The target is isochorismate lyase from Pseudomonadota.

Target sequence: MTATGEVLDLERMRADVARVLDCAPAEIGDDDNLIDLDLDSMRMLGLVLAWGNTGLPLEFSQLAEHTTLRQWWGVVQTLQAAQRA

Starting nanobody, numbered sequentially along the chain: EVQLVESGGGVVQPGGSLRLSCAASGFTFSDYDMEWVRQAPGKGPEWVSSIFFLYNYTLYADSVKGRFTISRDNSKNTLYLQMNSLRPEDTALYYCARGGGPDGGRSRSRREYSSQGTLVTVSS

Co-folded model of the target and the binder:
Amino acid sequence: MTATGEVLDLERMRADVARVLDCAPAEIGDDDNLIDLDLDSMRMLGLVLAWGNTGLPLEFSQLAEHTTLRQWWGVVQTLQAAQRA
Amino acid sequence: EVQLVESGGGVVQPGGSLRLSCAASGFTFSDYDMEWVRQAPGKGPEWVSSIFFLYNYTLYADSVKGRFTISRDNSKNTLYLQMNSLRPEDTALYYCARGGGPDGGRSRSRREYSSQGTLVTVSS
């Protein structure tokens, strides 16, 4: 049940971003510029790999084009909706 | 010792262009994300643009998208910022910073700002 039990939502993504930045989830606002919060390319790749672990066809470029959690959540929502089809 | 030296600033009219350079030494330049940051008089630092060492993706603050272009030449250890369609609000001291690298363990505070910078003044 591992993959089916881990559908991503905004709060899980916030927690994962906070974890890679070594900060509390409350420090990650939906519209905060993640680059200003010291996100770098290696941590971004780590998130792509972790979130793609459930079969989500997430690519690095899809996150790299955006700088906020809200935008990233939009990308993930679109990909997850397509998988249900 | 990491050293970053900016150049190319100057005075330019609104609508003009400038190209900034950042000469890097003391580290393996091609292994690191690189960034441009600016600080206008009386304001805190504002991130402008990044270029990731992974896949060379470029990112821009909304205020400069479509007008500024970040690039790098790894053979010359040099970071560039091409600034077009300059506006008075772009007036600032510009500096480059080294971002994250392959150690990945860099915590939340780890841009290395140059202490010098290069001044850009956009004035008619």

All structures and binding outcomes here come from computation, not from measurement.

## Trial 1: positions 53 and 59

What does p.Phe53Ile/p.Leu59Phe do in the binder's CDR2 loop?

Predicted affinity falls sharply, so the starting design remains the parent, the best design so far. In it, Phe53 rests on target Met42 and Leu59 on target Ile35. The variant cannot be placed reliably on the target, and neither mutation can be blamed separately.

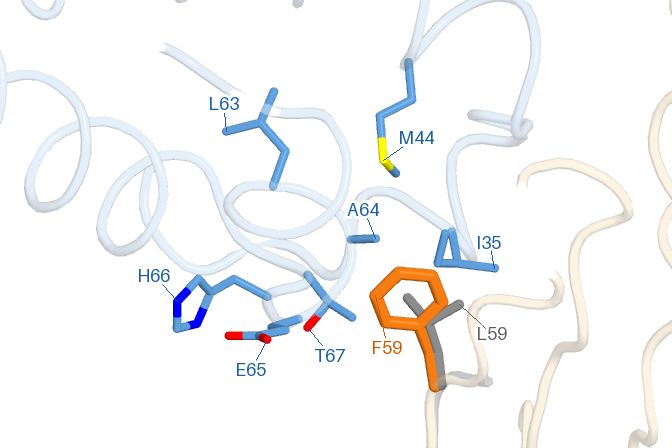
p.Leu59Phe is overlaid on the parent's pose, with the old side chain gray, the new one orange, and target residues including Ile35, Ala64 and Thr67 blue. The close-ups each come from a single predicted structure, whose polar contacts are dashed; the text counts only contacts that most of the models share.

## Trial 2: positions 55 and 57

How does p.Tyr55Asp/p.Tyr57Phe, also in CDR2, fare?

It is far inferior by the score and is dropped. Both parent tyrosines lie against target Phe60, and Tyr57 also reaches target Ser61 and Ala64. No dependable complex emerges, perhaps because a charged aspartate suits this nonpolar surface poorly, though losing the Tyr57 hydroxyl may also matter.

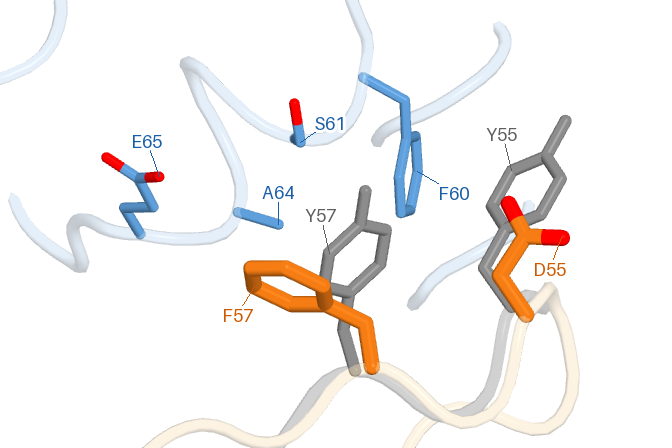
p.Tyr55Asp/p.Tyr57Phe is shown with target Phe60, Ser61, Ala64 and Glu65.

## Trial 3: positions 104 and 111

What follows from p.Gly104Trp/p.Arg111Lys?

The pair is predicted to be harmless but no real gain, so the parent stays. Trp104 packs against target Arg43, which glycine only grazes. Lys111 gives up arginine's salt bridge to target Asp36 and merely brushes target Ile35 and Asp38. The gain and loss may cancel, or both may matter little.

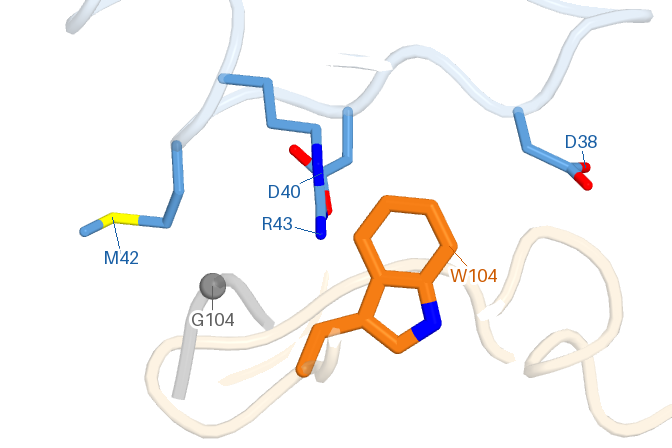
p.Gly104Trp is shown with target Asp38, Asp40, Met42 and Arg43.

## Trial 4: positions 54 and 55

How does CDR2 respond to p.Leu54Lys/p.Tyr55Leu?

The variant is predicted to bind much more weakly and is set aside. The parent's Leu54 nestles among target Ser41, Met42, Leu45 and Phe60, with Tyr55 also on that phenylalanine. The variant's placement is uncertain, but burying lysine's charge in this largely hydrophobic patch is plausibly costly, as is removing the neighbouring ring.

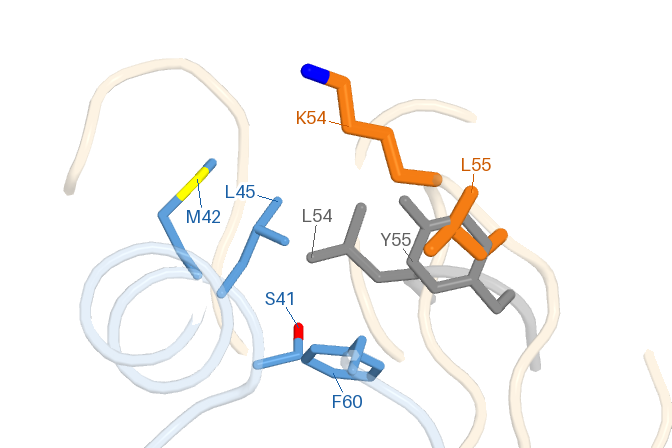
p.Leu54Lys/p.Tyr55Leu is shown with target Ser41, Met42, Leu45 and Phe60.

## Trial 5: positions 102 and 106

What is the effect of p.Pro102Ser/p.Arg106Ile?

Predicted affinity rises, and this variant becomes the parent. Position 102 only skims target Met42, as proline or as serine. Ile106 settles against target Arg43, which Arg106 hardly reaches. Either this packing or a freer backbone without proline could account for the gain.

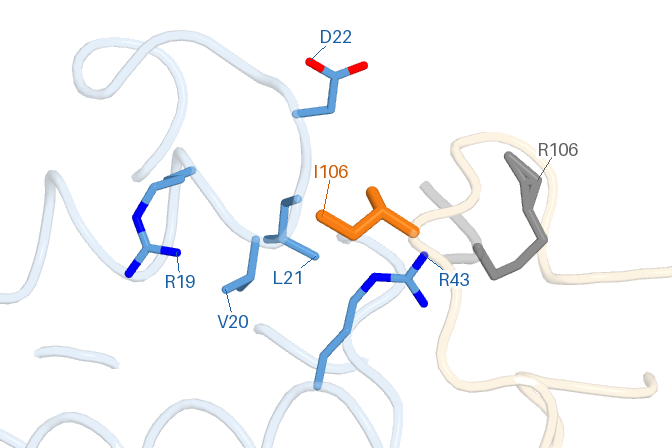
p.Arg106Ile is shown with target Val20, Asp22 and Arg43, the old binder overlaid on the new pose.

## Trial 6: positions 59 and 106

Where does p.Leu59Phe/p.Ile106Arg lead?

The result is far superior by the score and becomes the parent, keeping Ser102. In CDR2, Leu59 meets only target Ile35, whereas Phe59 spans target Ile35, Ala64 and Thr67. The restored Arg106 gives up isoleucine's packing on target Arg43. Elsewhere, binder Trp47, Phe52 and Phe53 gain contact with target Asp36, Asp40 and Ser41 respectively, while Leu54 leaves target Met42.

The ring's wider reach is the likeliest explanation, although it is not tested alone. That in turn casts suspicion on p.Phe53Ile in trial 1.

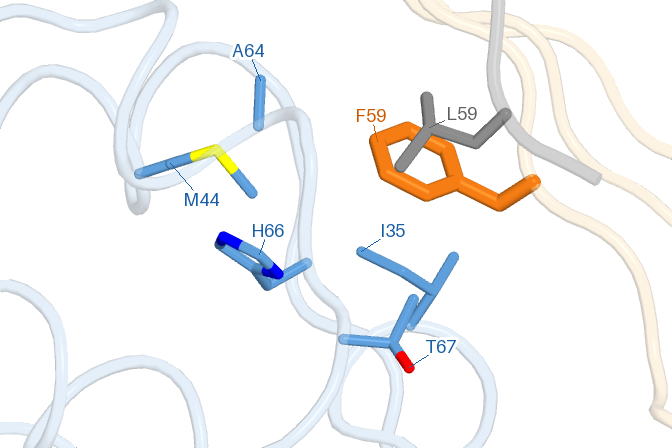
p.Leu59Phe is shown with target Ile35, Met44, Ala64, His66 and Thr67.

## Trial 7: position 52

What does p.Phe52Val do on its own?

It is predicted to be very harmful and is not kept. In the parent's CDR2, Phe52 fits among target Ile35, Asp40, Ser41, Met44 and Phe60. With valine, no convincing binding arrangement is found. Hydrophobic character alone seems insufficient, probably because valine is too short to fill the space.

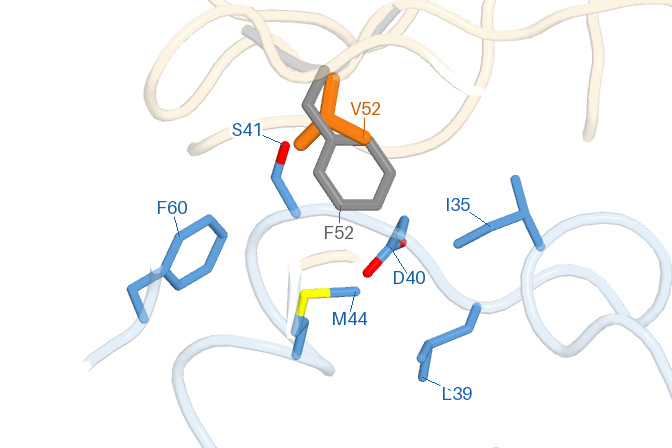
p.Phe52Val is overlaid on the parent's pose beside target Ile35, Ser41, Met44 and Phe60.

## Trial 8: positions 52 and 111

How does p.Phe52Ile/p.Arg111His compare with the parent?

Predicted affinity falls steeply, and the parent stands. Its Arg111 now hydrogen-bonds to the backbone of target Ile35 and forms a salt bridge with target Asp38. The variant has no trustworthy pose. A shorter, mostly neutral histidine is unlikely to keep those links, and isoleucine may fill the Phe52 site poorly.

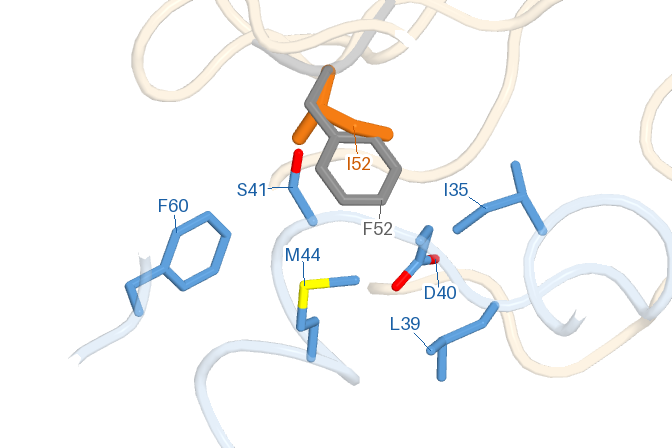
p.Phe52Ile is overlaid on the parent's pose beside target Ile35, Ser41, Met44 and Phe60.

## Trial 9: positions 59 and 111

What happens with p.Phe59Leu/p.Arg111Phe?

This design is predicted to bind far more weakly and is discarded. Leu59 keeps target Ile35 but loses Ala64 and Thr67, and the packing that binder Trp47, Phe52 and Phe53 gained in trial 6 disappears. Phe111 replaces arginine's polar links with no lasting contact. New hydrogen bonds, from Gly104 to target Arg43 and from Arg110 to target Ile35, apparently cannot compensate.

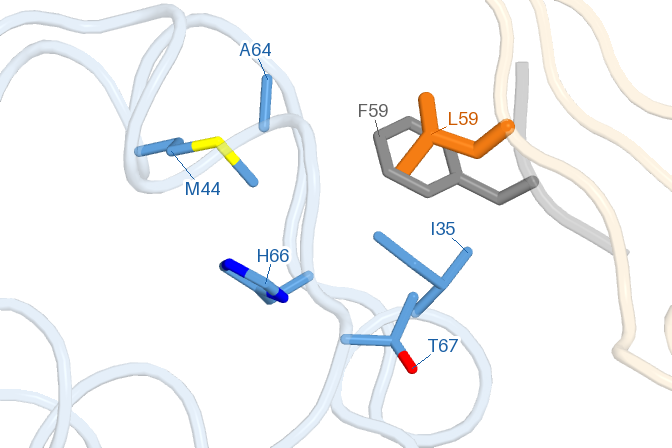
p.Phe59Leu is shown with target Ile35, Ala64 and Thr67.

## Trial 10: positions 59 and 109

What comes of p.Phe59Met/p.Ser109Tyr?

It is markedly inferior by the score, leaving the parent in place. Met59 reaches target Ile35, Ala64 and Thr67 just as phenylalanine does, while Tyr109 loses serine's faint touch on target Asp38. Nearby packing reshuffles, with Phe53 leaving target Ser41. These contacts do not readily explain so large a drop, but a flexible chain may be a poor substitute for a rigid ring.

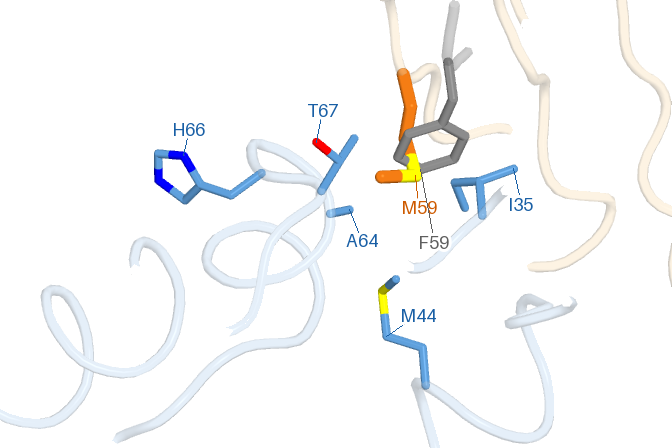
p.Phe59Met is shown with target Ile35, Ala64 and Thr67.

## Trial 11: position 102

What does p.Ser102Ile do on its own?

It is predicted to be helpful and is carried into a new parent. Isoleucine, like serine, only grazes target Met42, and binder Arg111 loses its salt bridge to target Asp38. The gain belongs to this mutation, yet the contacts do not explain it. A nonpolar side chain may simply be a better neighbour for methionine.

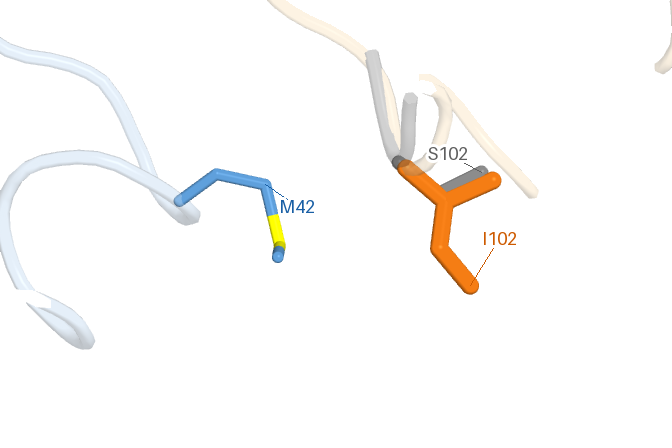
p.Ser102Ile is shown with target Met42.

## Trial 12: positions 54 and 55

How does p.Leu54Asn/p.Tyr55Trp fare?

Predicted affinity falls a long way, and the parent is retained. Its Leu54 lies against target Ser41, Leu45 and Phe60, and its Tyr55 against target Phe60. No reliable complex is modelled for the variant. Polar asparagine may suit this patch poorly, as lysine may in trial 4, or tryptophan may be too bulky.

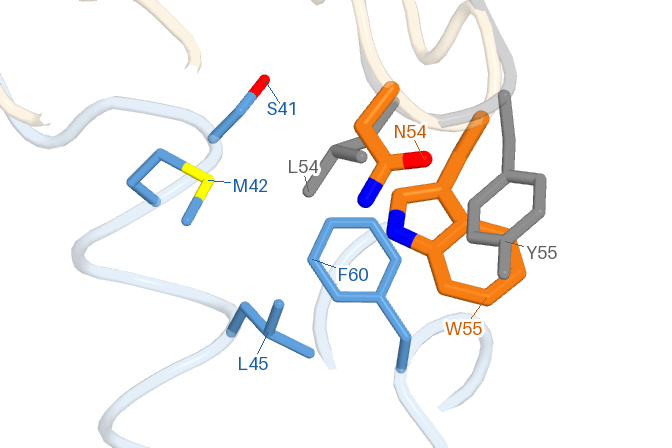
p.Leu54Asn/p.Tyr55Trp is overlaid on the parent's pose beside target Ser41, Met42, Leu45 and Phe60.

## Trial 13: positions 52 and 106

What is the result of p.Phe52Gln/p.Arg106Trp?

The pair is predicted to be severely harmful and is dropped. In the current parent, Arg106 hydrogen-bonds to the backbone of target Val20 and lies against target Arg43 despite their like charges. The variant cannot be positioned with confidence. Swapping the Phe52 ring for a polar amide is a likely cause, given trial 7, but Trp106 may contribute.

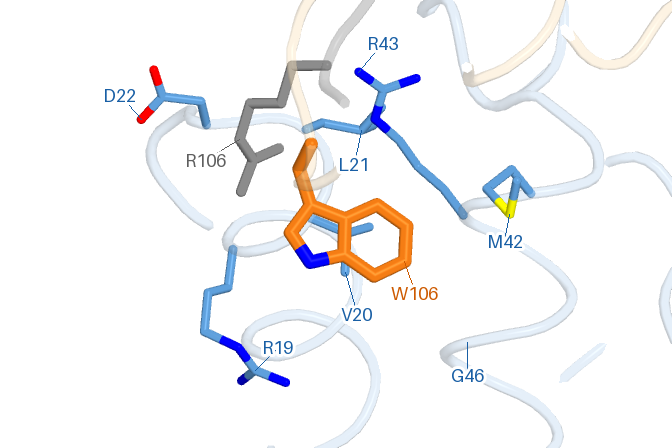
p.Arg106Trp is shown with target Val20, Asp22, Met42 and Arg43.

## Trial 14: positions 59 and 105

Where does p.Phe59Leu/p.Gly105Arg take the design?

It is predicted to bind much more weakly, so the parent stays. Leu59 again falls short of target Ala64 and Thr67, and Phe53 loses both its packing and its backbone hydrogen bond with target Ser41. Position 105 scarcely meets target Arg43 before or after, which suggests that the missing ring matters more.

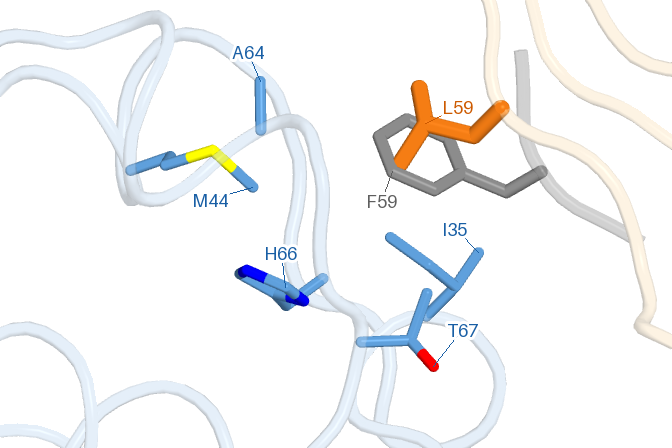
p.Phe59Leu is shown with target Ile35, Met44, Ala64 and Thr67.

## Trial 15: positions 52 and 55

How does CDR2 take p.Phe52His/p.Tyr55Ile?

The variant is far inferior by the score and is not kept. Both replaced rings contact target Phe60 in the parent, and no credible pose is found without them. Histidine is aromatic but smaller and more polar than phenylalanine, while isoleucine lacks tyrosine's flat face. Either could spoil the fit.

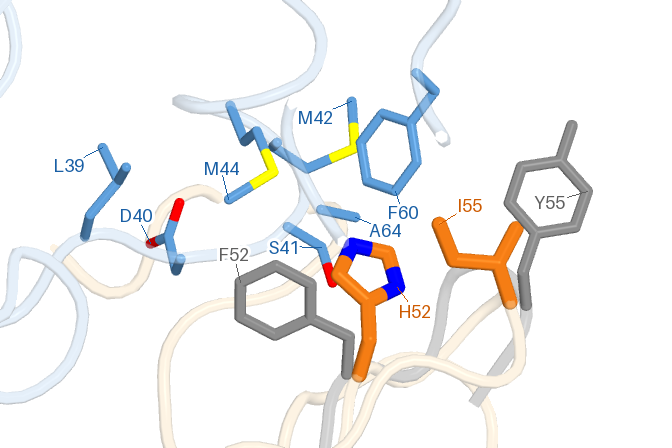
p.Phe52His/p.Tyr55Ile is overlaid on the parent's pose beside target Ser41, Met44 and Phe60.

## Trial 16: positions 55 and 59

What follows from p.Tyr55Gly/p.Phe59Leu?

Predicted affinity falls heavily, and the parent stands. Gly55 has no side chain to lay on target Phe60, and Leu59 holds target Ile35 and Thr67 but loses Ala64. The binder shifts, and its Asp33 stops packing against target Ser41. Binder Asp33 and Glu35 move clear of like charges on the target, but the lost packing seems to outweigh that relief.

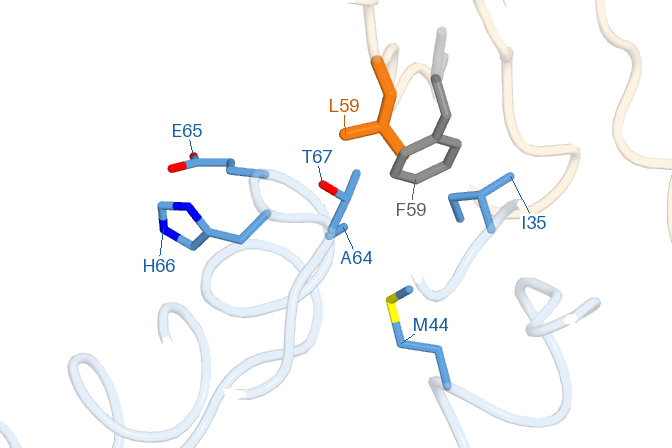
p.Phe59Leu is shown with target Ile35, Ala64, Glu65 and Thr67.

## The best design and what the target wants

The best design comes from trial 11. It differs from the start by p.Leu59Phe/p.Pro102Ile and is predicted to bind far more tightly, with a confidently modelled interface.

Its sequence: EVQLVESGGGVVQPGGSLRLSCAASGFTFSDYDMEWVRQAPGKGPEWVSSIFFLYNYTFYADSVKGRFTISRDNSKNTLYLQMNSLRPEDTALYYCARGGGIDGGRSRSRREYSSQGTLVTVSS

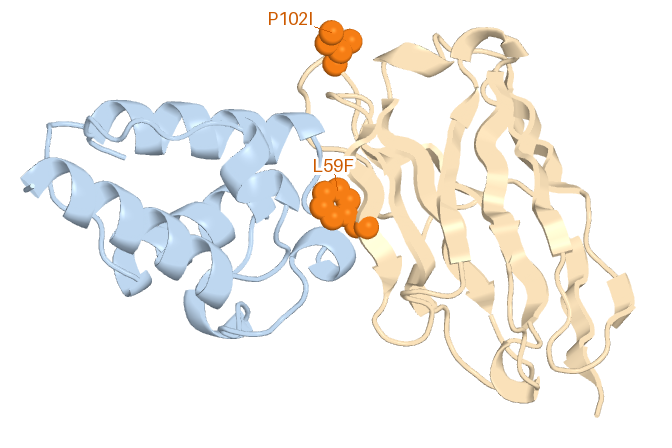
The whole complex shows the target in pale blue and the binder in pale orange, with the side chains from p.Leu59Phe/p.Pro102Ile as orange spheres.

The predictions favor an aromatic, hydrophobic CDR2 covering target Ile35, Met42, Met44, Leu45, Phe60 and Ala64. Phenylalanine is preferred at binder position 52, where valine alone is very costly. It is also preferred at 59, where it extends to target Ala64 and Thr67, although that evidence comes from paired mutations. Pairs likewise support keeping Phe53, Leu54, Tyr55 and Tyr57.

Around this core, binder Asp33 in CDR1 hydrogen-bonds to target Ser41, framework Trp47 covers target Asn33, Ile35 and Asp36, and Arg110 forms a salt bridge with target Asp38. None of these binder residues is tested by mutation. At the rim, the predictions prefer isoleucine to serine at 102 and tolerate some change at 104, 106 and 111.

The predictions argue against shrinking the CDR2 rings, trading Phe59 for leucine or methionine, or bringing charged or small polar side chains to positions 52, 54 and 55.